The target is a LytTR family transcriptional regulator from Spirosoma, possibly a single domain of the full protein. The binding site combines a helical patch, Asp22 and Phe23, with loop residues: Pro7 and Ala9, Asp17, Pro18 and Ala20, and the stretch from Gln39 to Ser42.

Target sequence: MTSASAPNAIKLPSISDPVAIDFITYLEGYGNYTRVYQQAKSTPLVISQTLKWFEDQLPAFIRTHKSMMVNPSYVATISQGDDARTIRLKLVDGSWISVSRRRADLVRGKLTTLRR

The starting design is a 72-residue minibinder that meets this site with its second and third helices.

Starting sequence: NERYREASKGLTEKEYRKTLYSLASYAQLLLDKSKAAAKSGDAKEALKLAIENAELNEFIDGFVSGFWDANQ

The predicted pose of the binder on its target:
């Protein structure tokens, strides 16, 4: 019987245990590496895969910037600056996530559709 | 960690998620308290809480892994 409750986890290169997707808060691209931030953990995982690779693995996450991707479940607010395309996201833990100007409308739309 | 994988064996998804989120909440509390202790200059308490957070995260990792293996 295929479990409707697939564990919602991802197996990452060089990490022996799968990582709970629900606990990934955001990802940050850094050259050929990606930092994977998790709830309750003080340091991110550093994985030798590009942010693009993670984008393909984590379709529910939102690519906000060439170097940032966020779990929408952790977004608390969308903060708008001087114009409609100057936005950034505040996570429930207080972290700020950059949103590139060209992605602003898409990110706002996705968050409006997925939230609430 | 093999010993921690047994804790999630046989759980339903609902039971697994409930327990997982409770563990994660407690791990976050330990982390917050450790940071607060460090900020107030109590290095011994900060280190103790950081170790407890790390140990709980090892348990959580095994808990996730056990459920993953059982549901593949």

Every structure here is computed, and every verdict on binding comes from a prediction of the interface, not a measurement. Each mutant is made from the running best and compared with it.

## Mutant 1: L20I/L56M

Binder Leu20, in helix 2, rests against target Phe23, while Leu56, in helix 3, has no lasting contact with the target. Predicted affinity increases, and both edits are carried forward. Ile20 still meets Phe23, Met56 makes no steady contact, and binder Asp61 no longer lies near the like-charged target Asp17. Relief of that repulsion may help, but neither edit can be credited separately.

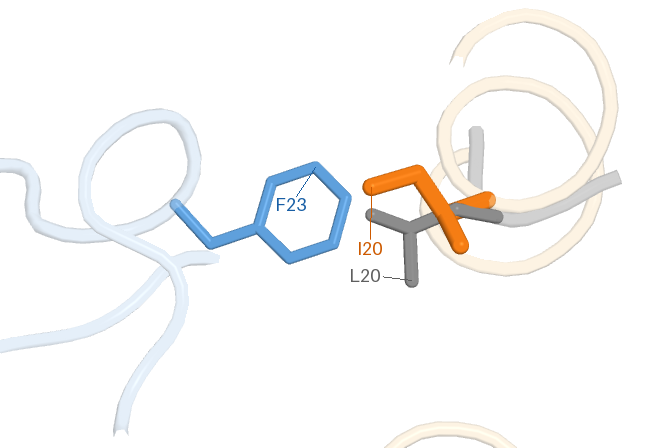
L20I beside target Phe23, with the old side chain gray, the new one orange and the target's residues blue. The close-ups each come from a single predicted structure, whose polar contacts are dashed; only those that persist from model to model count as bonds in the text.

## Mutant 2: Y21H/S65A

Binder Tyr21, in helix 2, hydrogen-bonds to target Asp22 and lies against both it and Phe23. Ser65, in helix 3, only grazes target Asp17 and Pro18. Predicted affinity rises, making this the running best. His21 preserves the tyrosine's contacts, and Ala65 settles against Asp17. Alanine's preference for helices may contribute, though the two effects cannot be separated.

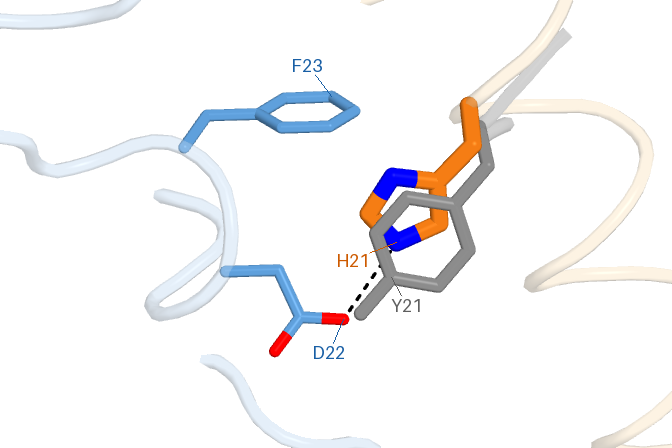
Y21H with target Asp22 and Phe23.

## Mutant 3: A65E

The methyl group of binder Ala65 sits against target Asp17. With glutamate there, predicted affinity falls sharply, and no reliable complex emerges. A longer, negatively charged side chain beside an aspartate probably brings both crowding and repulsion.

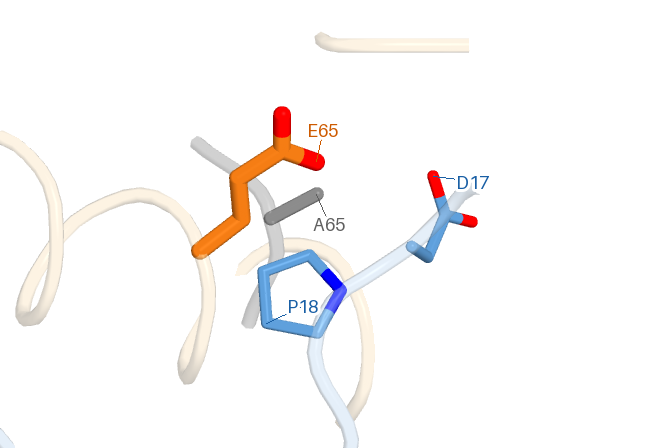
A65E with target Asp17 and Pro18.

## Mutant 4: N1Q/N57Q

Binder Asn1, at the chain's tip, brushes target Asp17. Asn57, in helix 3, hydrogen-bonds to the backbone of target Ala40 and leans on Lys41. The pair brings a large decrease in predicted affinity and leaves the binder's placement uncertain. Position 57 is the likelier cause, since glutamine's extra carbon could push the amide past its backbone partner.

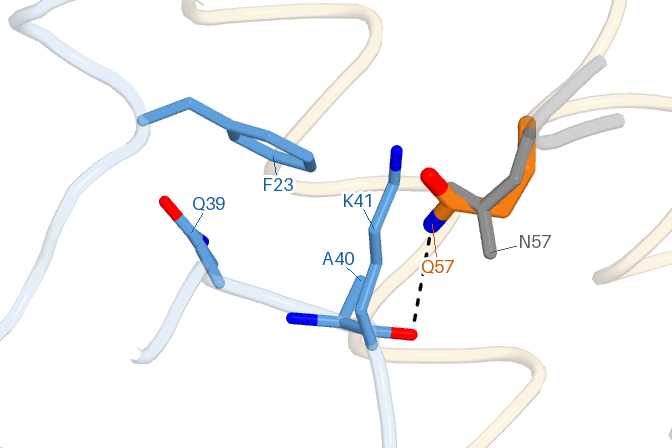
N57Q with target Phe23, Gln39, Ala40 and Lys41.

## Mutant 5: E13K/A27L

Both positions lie in binder helix 2, where Glu13 skims target Ala6 and Ala27 skims target Ala40. Predicted affinity falls steeply, with no dependable binding arrangement. Such light contacts do not explain the loss. Leucine might crowd the Ala40 loop, but the charge reversal could also matter.

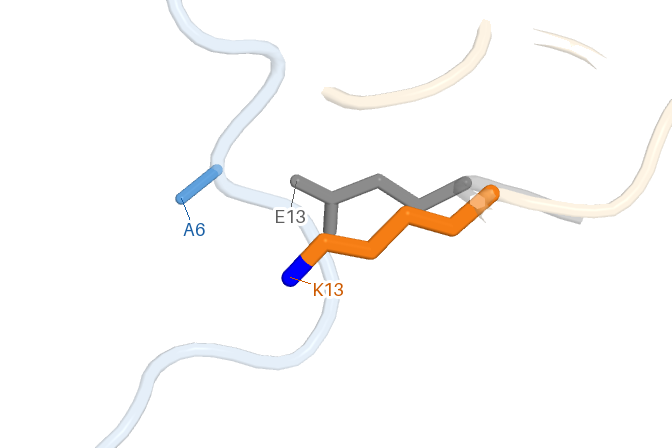
E13K near target Ala6, with the mutant laid onto the earlier design's pose.

## Mutant 6: E13Y/V64N

Binder Glu13 has only its faint contact with target Ala6, whereas Val64, in helix 3, packs against target Ala20. Predicted affinity decreases greatly, and the model cannot place the binder with confidence. A polar amide plausibly suits this nonpolar spot poorly, although tyrosine may share the blame.

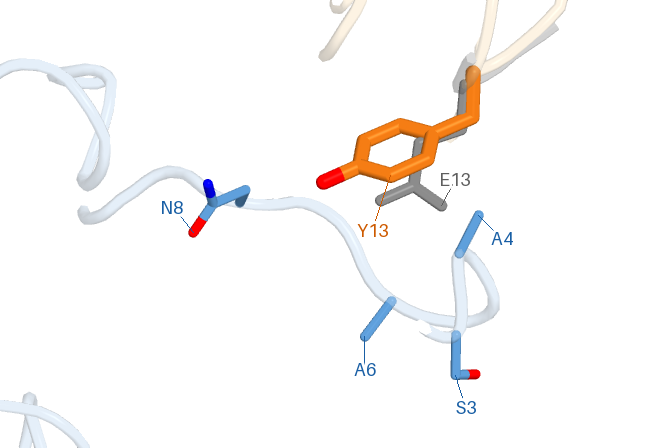
E13Y with target Ser3, Ala4, Ala6 and Asn8.

## Mutant 7: A65V

Valine adds bulk and branching where binder Ala65 touches target Asp17. The result is a large fall in predicted affinity. Val65 reaches Pro18 as well as Asp17, but binder His21 loses its contact with target Phe23. The branched side chain may wedge the binder out of position, so touching more of the target locally need not help.

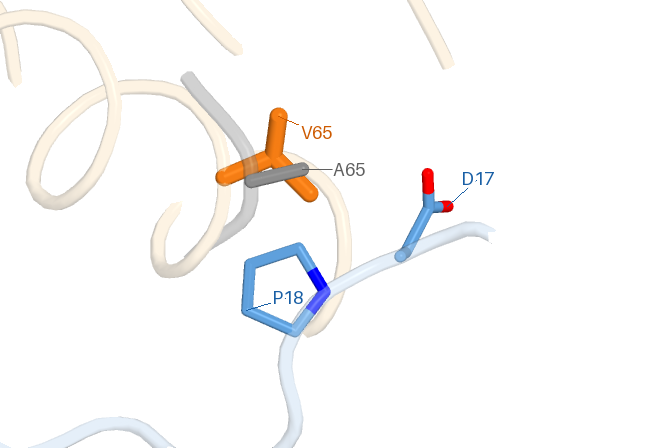
A65V with target Asp17 and Pro18.

## Mutant 8: V64L

This edit lengthens binder Val64, the partner of target Ala20, while keeping it nonpolar. Predicted affinity is essentially unchanged, and the running best keeps valine. Leu64 contacts both Pro18 and Ala20, while binder His21 loses its hydrogen bond to target Asp22. The position seems to have room for a somewhat larger aliphatic group, without any net gain.

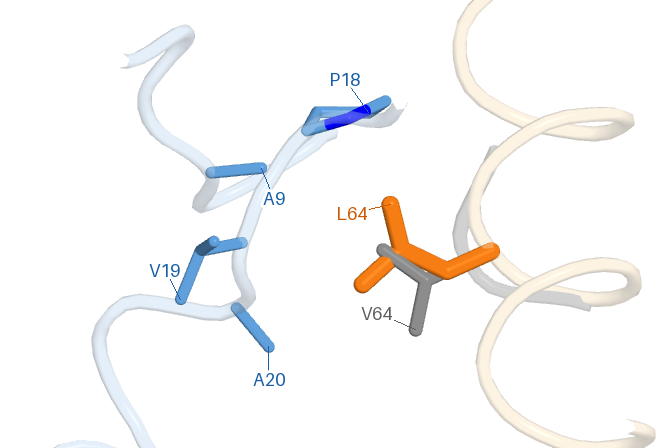
V64L with target Ala9, Pro18, Val19 and Ala20.

## Mutant 9: L31K/V64Y

Binder Leu31, in helix 2, lies across target Ala40, Lys41 and Ser42, and Val64 covers target Ala20. Predicted affinity falls far below that of the running best, and no convincing complex forms in the model. Either edit could be responsible: lysine puts a positive charge near Lys41, and tyrosine may be too large for a space that accepts leucine.

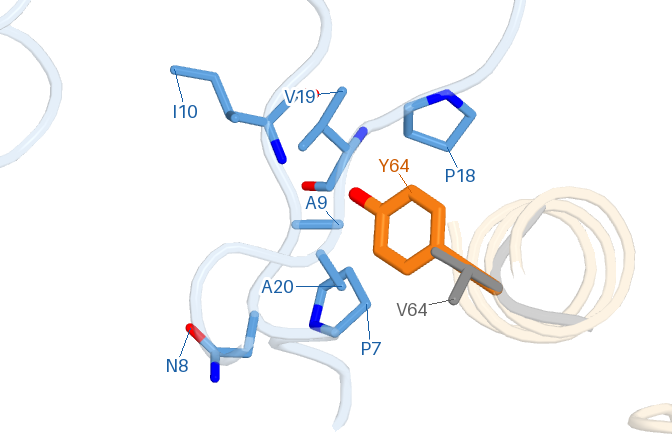
V64Y, laid onto the earlier design's pose, with target Pro7 to Ile10 and Pro18 to Ala20.

## Mutant 10: N57H

Here binder Asn57, which bonds to the backbone of target Ala40 and rests on Lys41, changes alone. Predicted affinity decreases sharply, and the docking becomes unreliable. Histidine can form hydrogen bonds, but its ring probably cannot reproduce the reach and angle of the small amide. A backbone partner has little freedom to adjust.

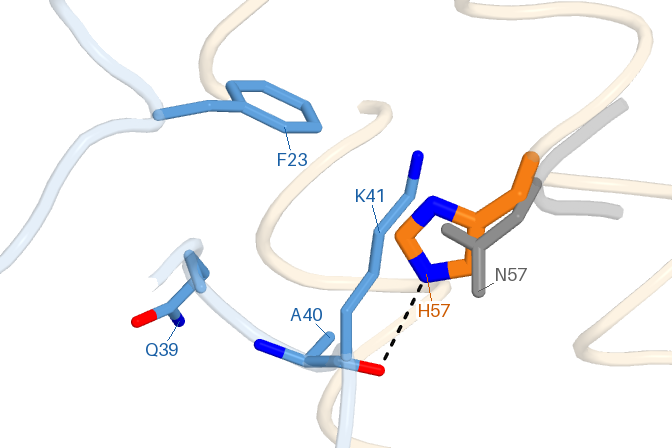
N57H with target Phe23, Gln39, Ala40 and Lys41.

## Mutant 11: H21K/I60Q

Binder His21 hydrogen-bonds to target Asp22 and lies against Asp22 and Phe23, while Ile60, in helix 3, just reaches Phe23. A steep fall in predicted affinity follows. Lys21 forms no salt bridge with Asp22 and hardly meets Phe23. Gln60 now packs against Phe23, and binder Leu31 loses target Lys41. Exchanging a ring and a hydrocarbon for flexible polar side chains may give the phenylalanine poorer cover.

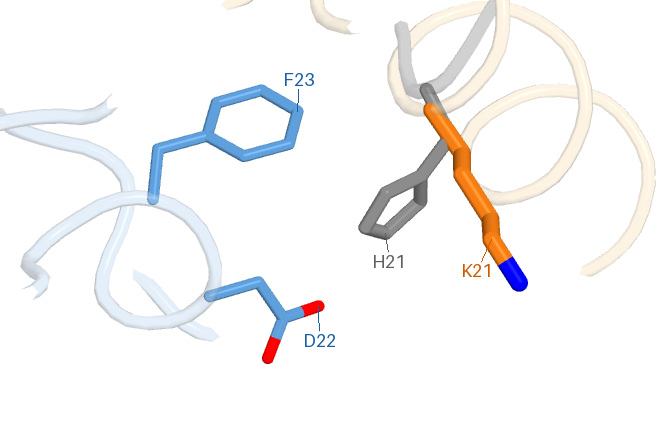
H21K with target Asp22 and Phe23.

## Mutant 12: H21F/N57D

These edits replace two hydrogen-bonding binder residues: His21, at target Asp22 and Phe23, and Asn57, at target Ala40 and Lys41. Predicted affinity decreases drastically, leaving no trustworthy pose. Phenylalanine cannot hydrogen-bond to Asp22, and aspartate, though shaped like asparagine, cannot donate to a backbone carbonyl. The latter fits the other losses at position 57, but is not isolated here.

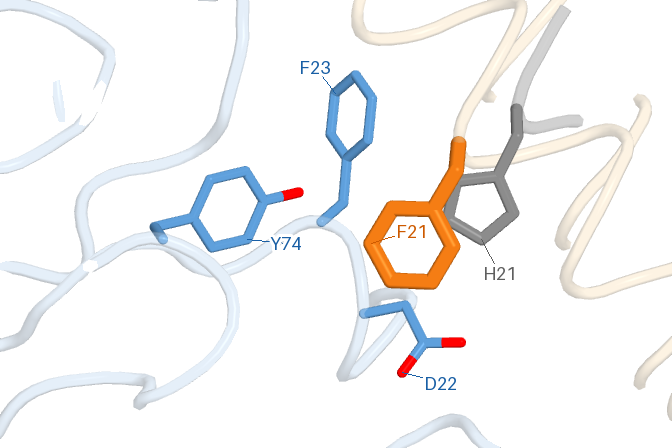
H21F with target Asp22, Phe23 and Tyr74.

## Mutant 13: Y16V/A24Q

In binder helix 2, Tyr16 lightly touches target Pro7 and Ala24 sits against target Phe23. Predicted affinity falls heavily, and the binder finds no well-defined position. Glutamine may be too long or too polar for the space beside Phe23, while removing the tyrosine ring could disturb the binder's own packing.

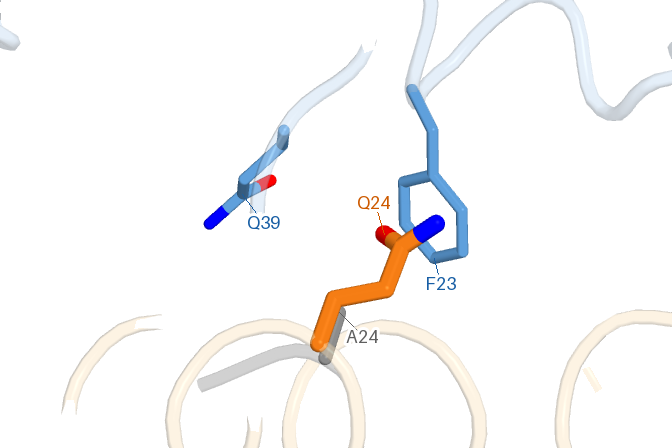
A24Q with target Phe23 and Gln39, the mutant laid onto the earlier design's pose.

## Mutant 14: N71F

Binder Asn71, near the end of helix 3, makes glancing contact with target Ser5 and Pro7. Predicted affinity decreases, so asparagine stays. Phe71 does pack against Pro7, and an aromatic ring on proline is often favorable, so the contacts do not account for this outcome.

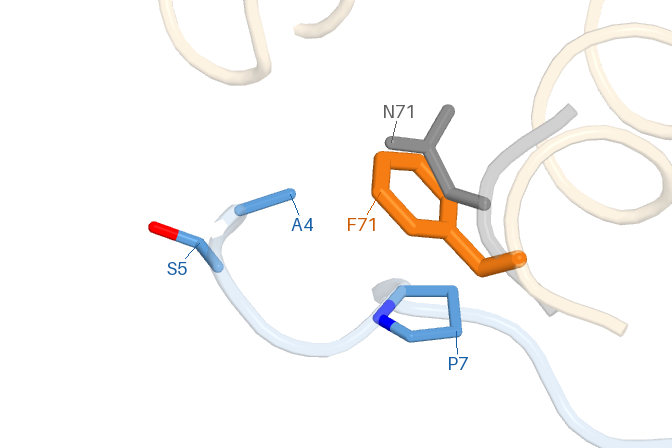
N71F with target Ala4, Ser5 and Pro7.

## Mutant 15: A24V

Binder Ala24 offers only a methyl group to target Phe23. With valine, predicted affinity rises substantially, and this mutant becomes the running best. Val24 touches both Phe23 and target Gln39, and binder Gln28 gains a hydrogen bond to Gln39. A compact nonpolar group probably fills the gap between the target's helix and loop. Binder His21 loses its hydrogen bond and packing with target Asp22, suggesting that these are dispensable.

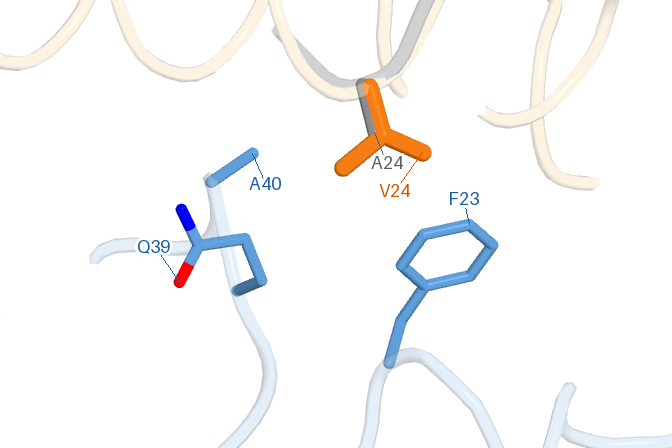
A24V with target Phe23, Gln39 and Ala40.

## Mutant 16: L31N/A65H

Binder Leu31 now rests on target Ala40 and Ser42, and Ala65 on target Asp17. Predicted affinity falls markedly, and the modelled complex becomes uncertain. Asparagine offers the loop less nonpolar surface, while histidine adds bulk where glutamate and valine already fare badly. Either change may be enough.

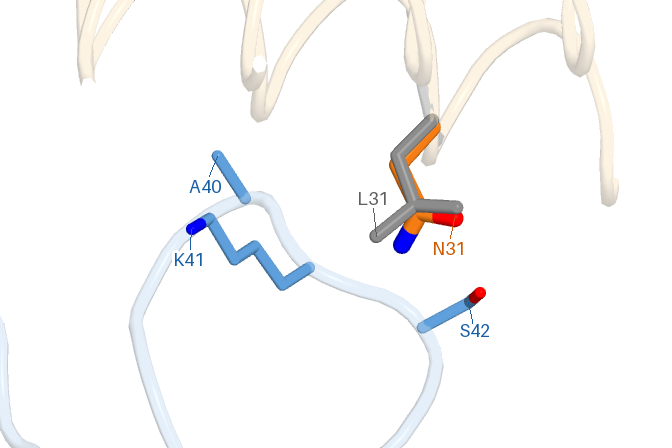
L31N with target Ala40, Lys41 and Ser42, the mutant laid onto the earlier design's pose.

## Mutant 17: V64A

This edit trims binder Val64, which lies against target Ala20, to a methyl group. The decrease in predicted affinity is large. Ala64 keeps no consistent contact with the target and is presumably too short to span the gap that valine or leucine fills.

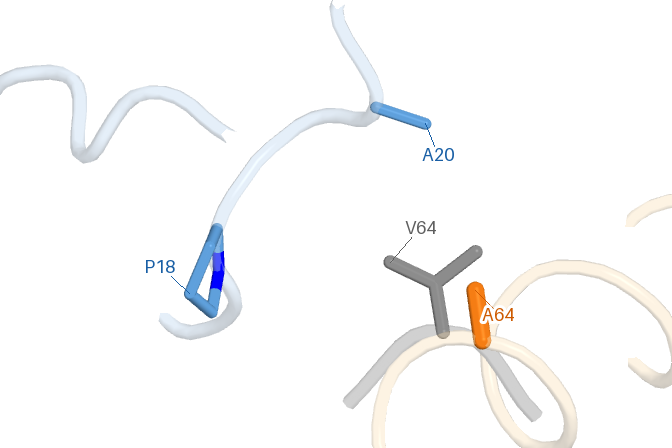
V64A with target Pro18 and Ala20.

## What the target wants

The best design overall is mutant 15, which carries L20I/Y21H/A24V/L56M/S65A. Its interface is modelled with confidence, and its predicted affinity is far above that of the starting design.

Final sequence: NERYREASKGLTEKEYRKTIHSLVSYAQLLLDKSKAAAKSGDAKEALKLAIENAEMNEFIDGFVAGFWDANQ

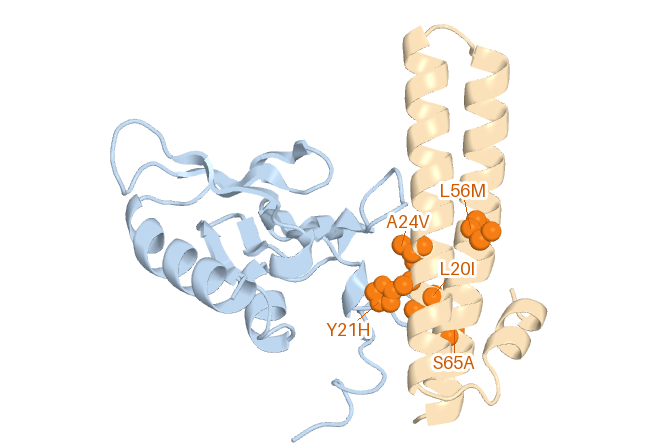
The final complex, with the target pale blue, the binder pale orange and side chains that differ from the start as orange spheres.

The predictions favor close cover of target Phe23 by binder Ile20, His21 and Val24, with valine at 24 giving the clearest gain. At the target's Gln39 to Ser42 loop, they favor keeping Asn57, which joins binder Gln28 and Asn53 in hydrogen-bonding to the Ala40 backbone. Binder Leu31 lies alongside, though it is only ever replaced together with another residue.

Further along helix 3, the predictions favor a medium aliphatic side chain at binder position 64, valine or leucine, against target Ala20, and a small one such as alanine at 65, against Asp17. Binder Phe67 and Trp68 cover target Pro7, and salt bridges join binder Asp61 to target Lys41 and binder Arg5 to target Asp17, but no mutant tests these residues.

The changes to avoid, on these predictions, are replacing Asn57, shrinking position 64, putting bulk or negative charge at 65, and adding phenylalanine at 71. Paired edits also caution against polar or charged replacements at 24, 31 and 64. Throughout, a side chain that fits the available space counts for more than one that simply adds contact.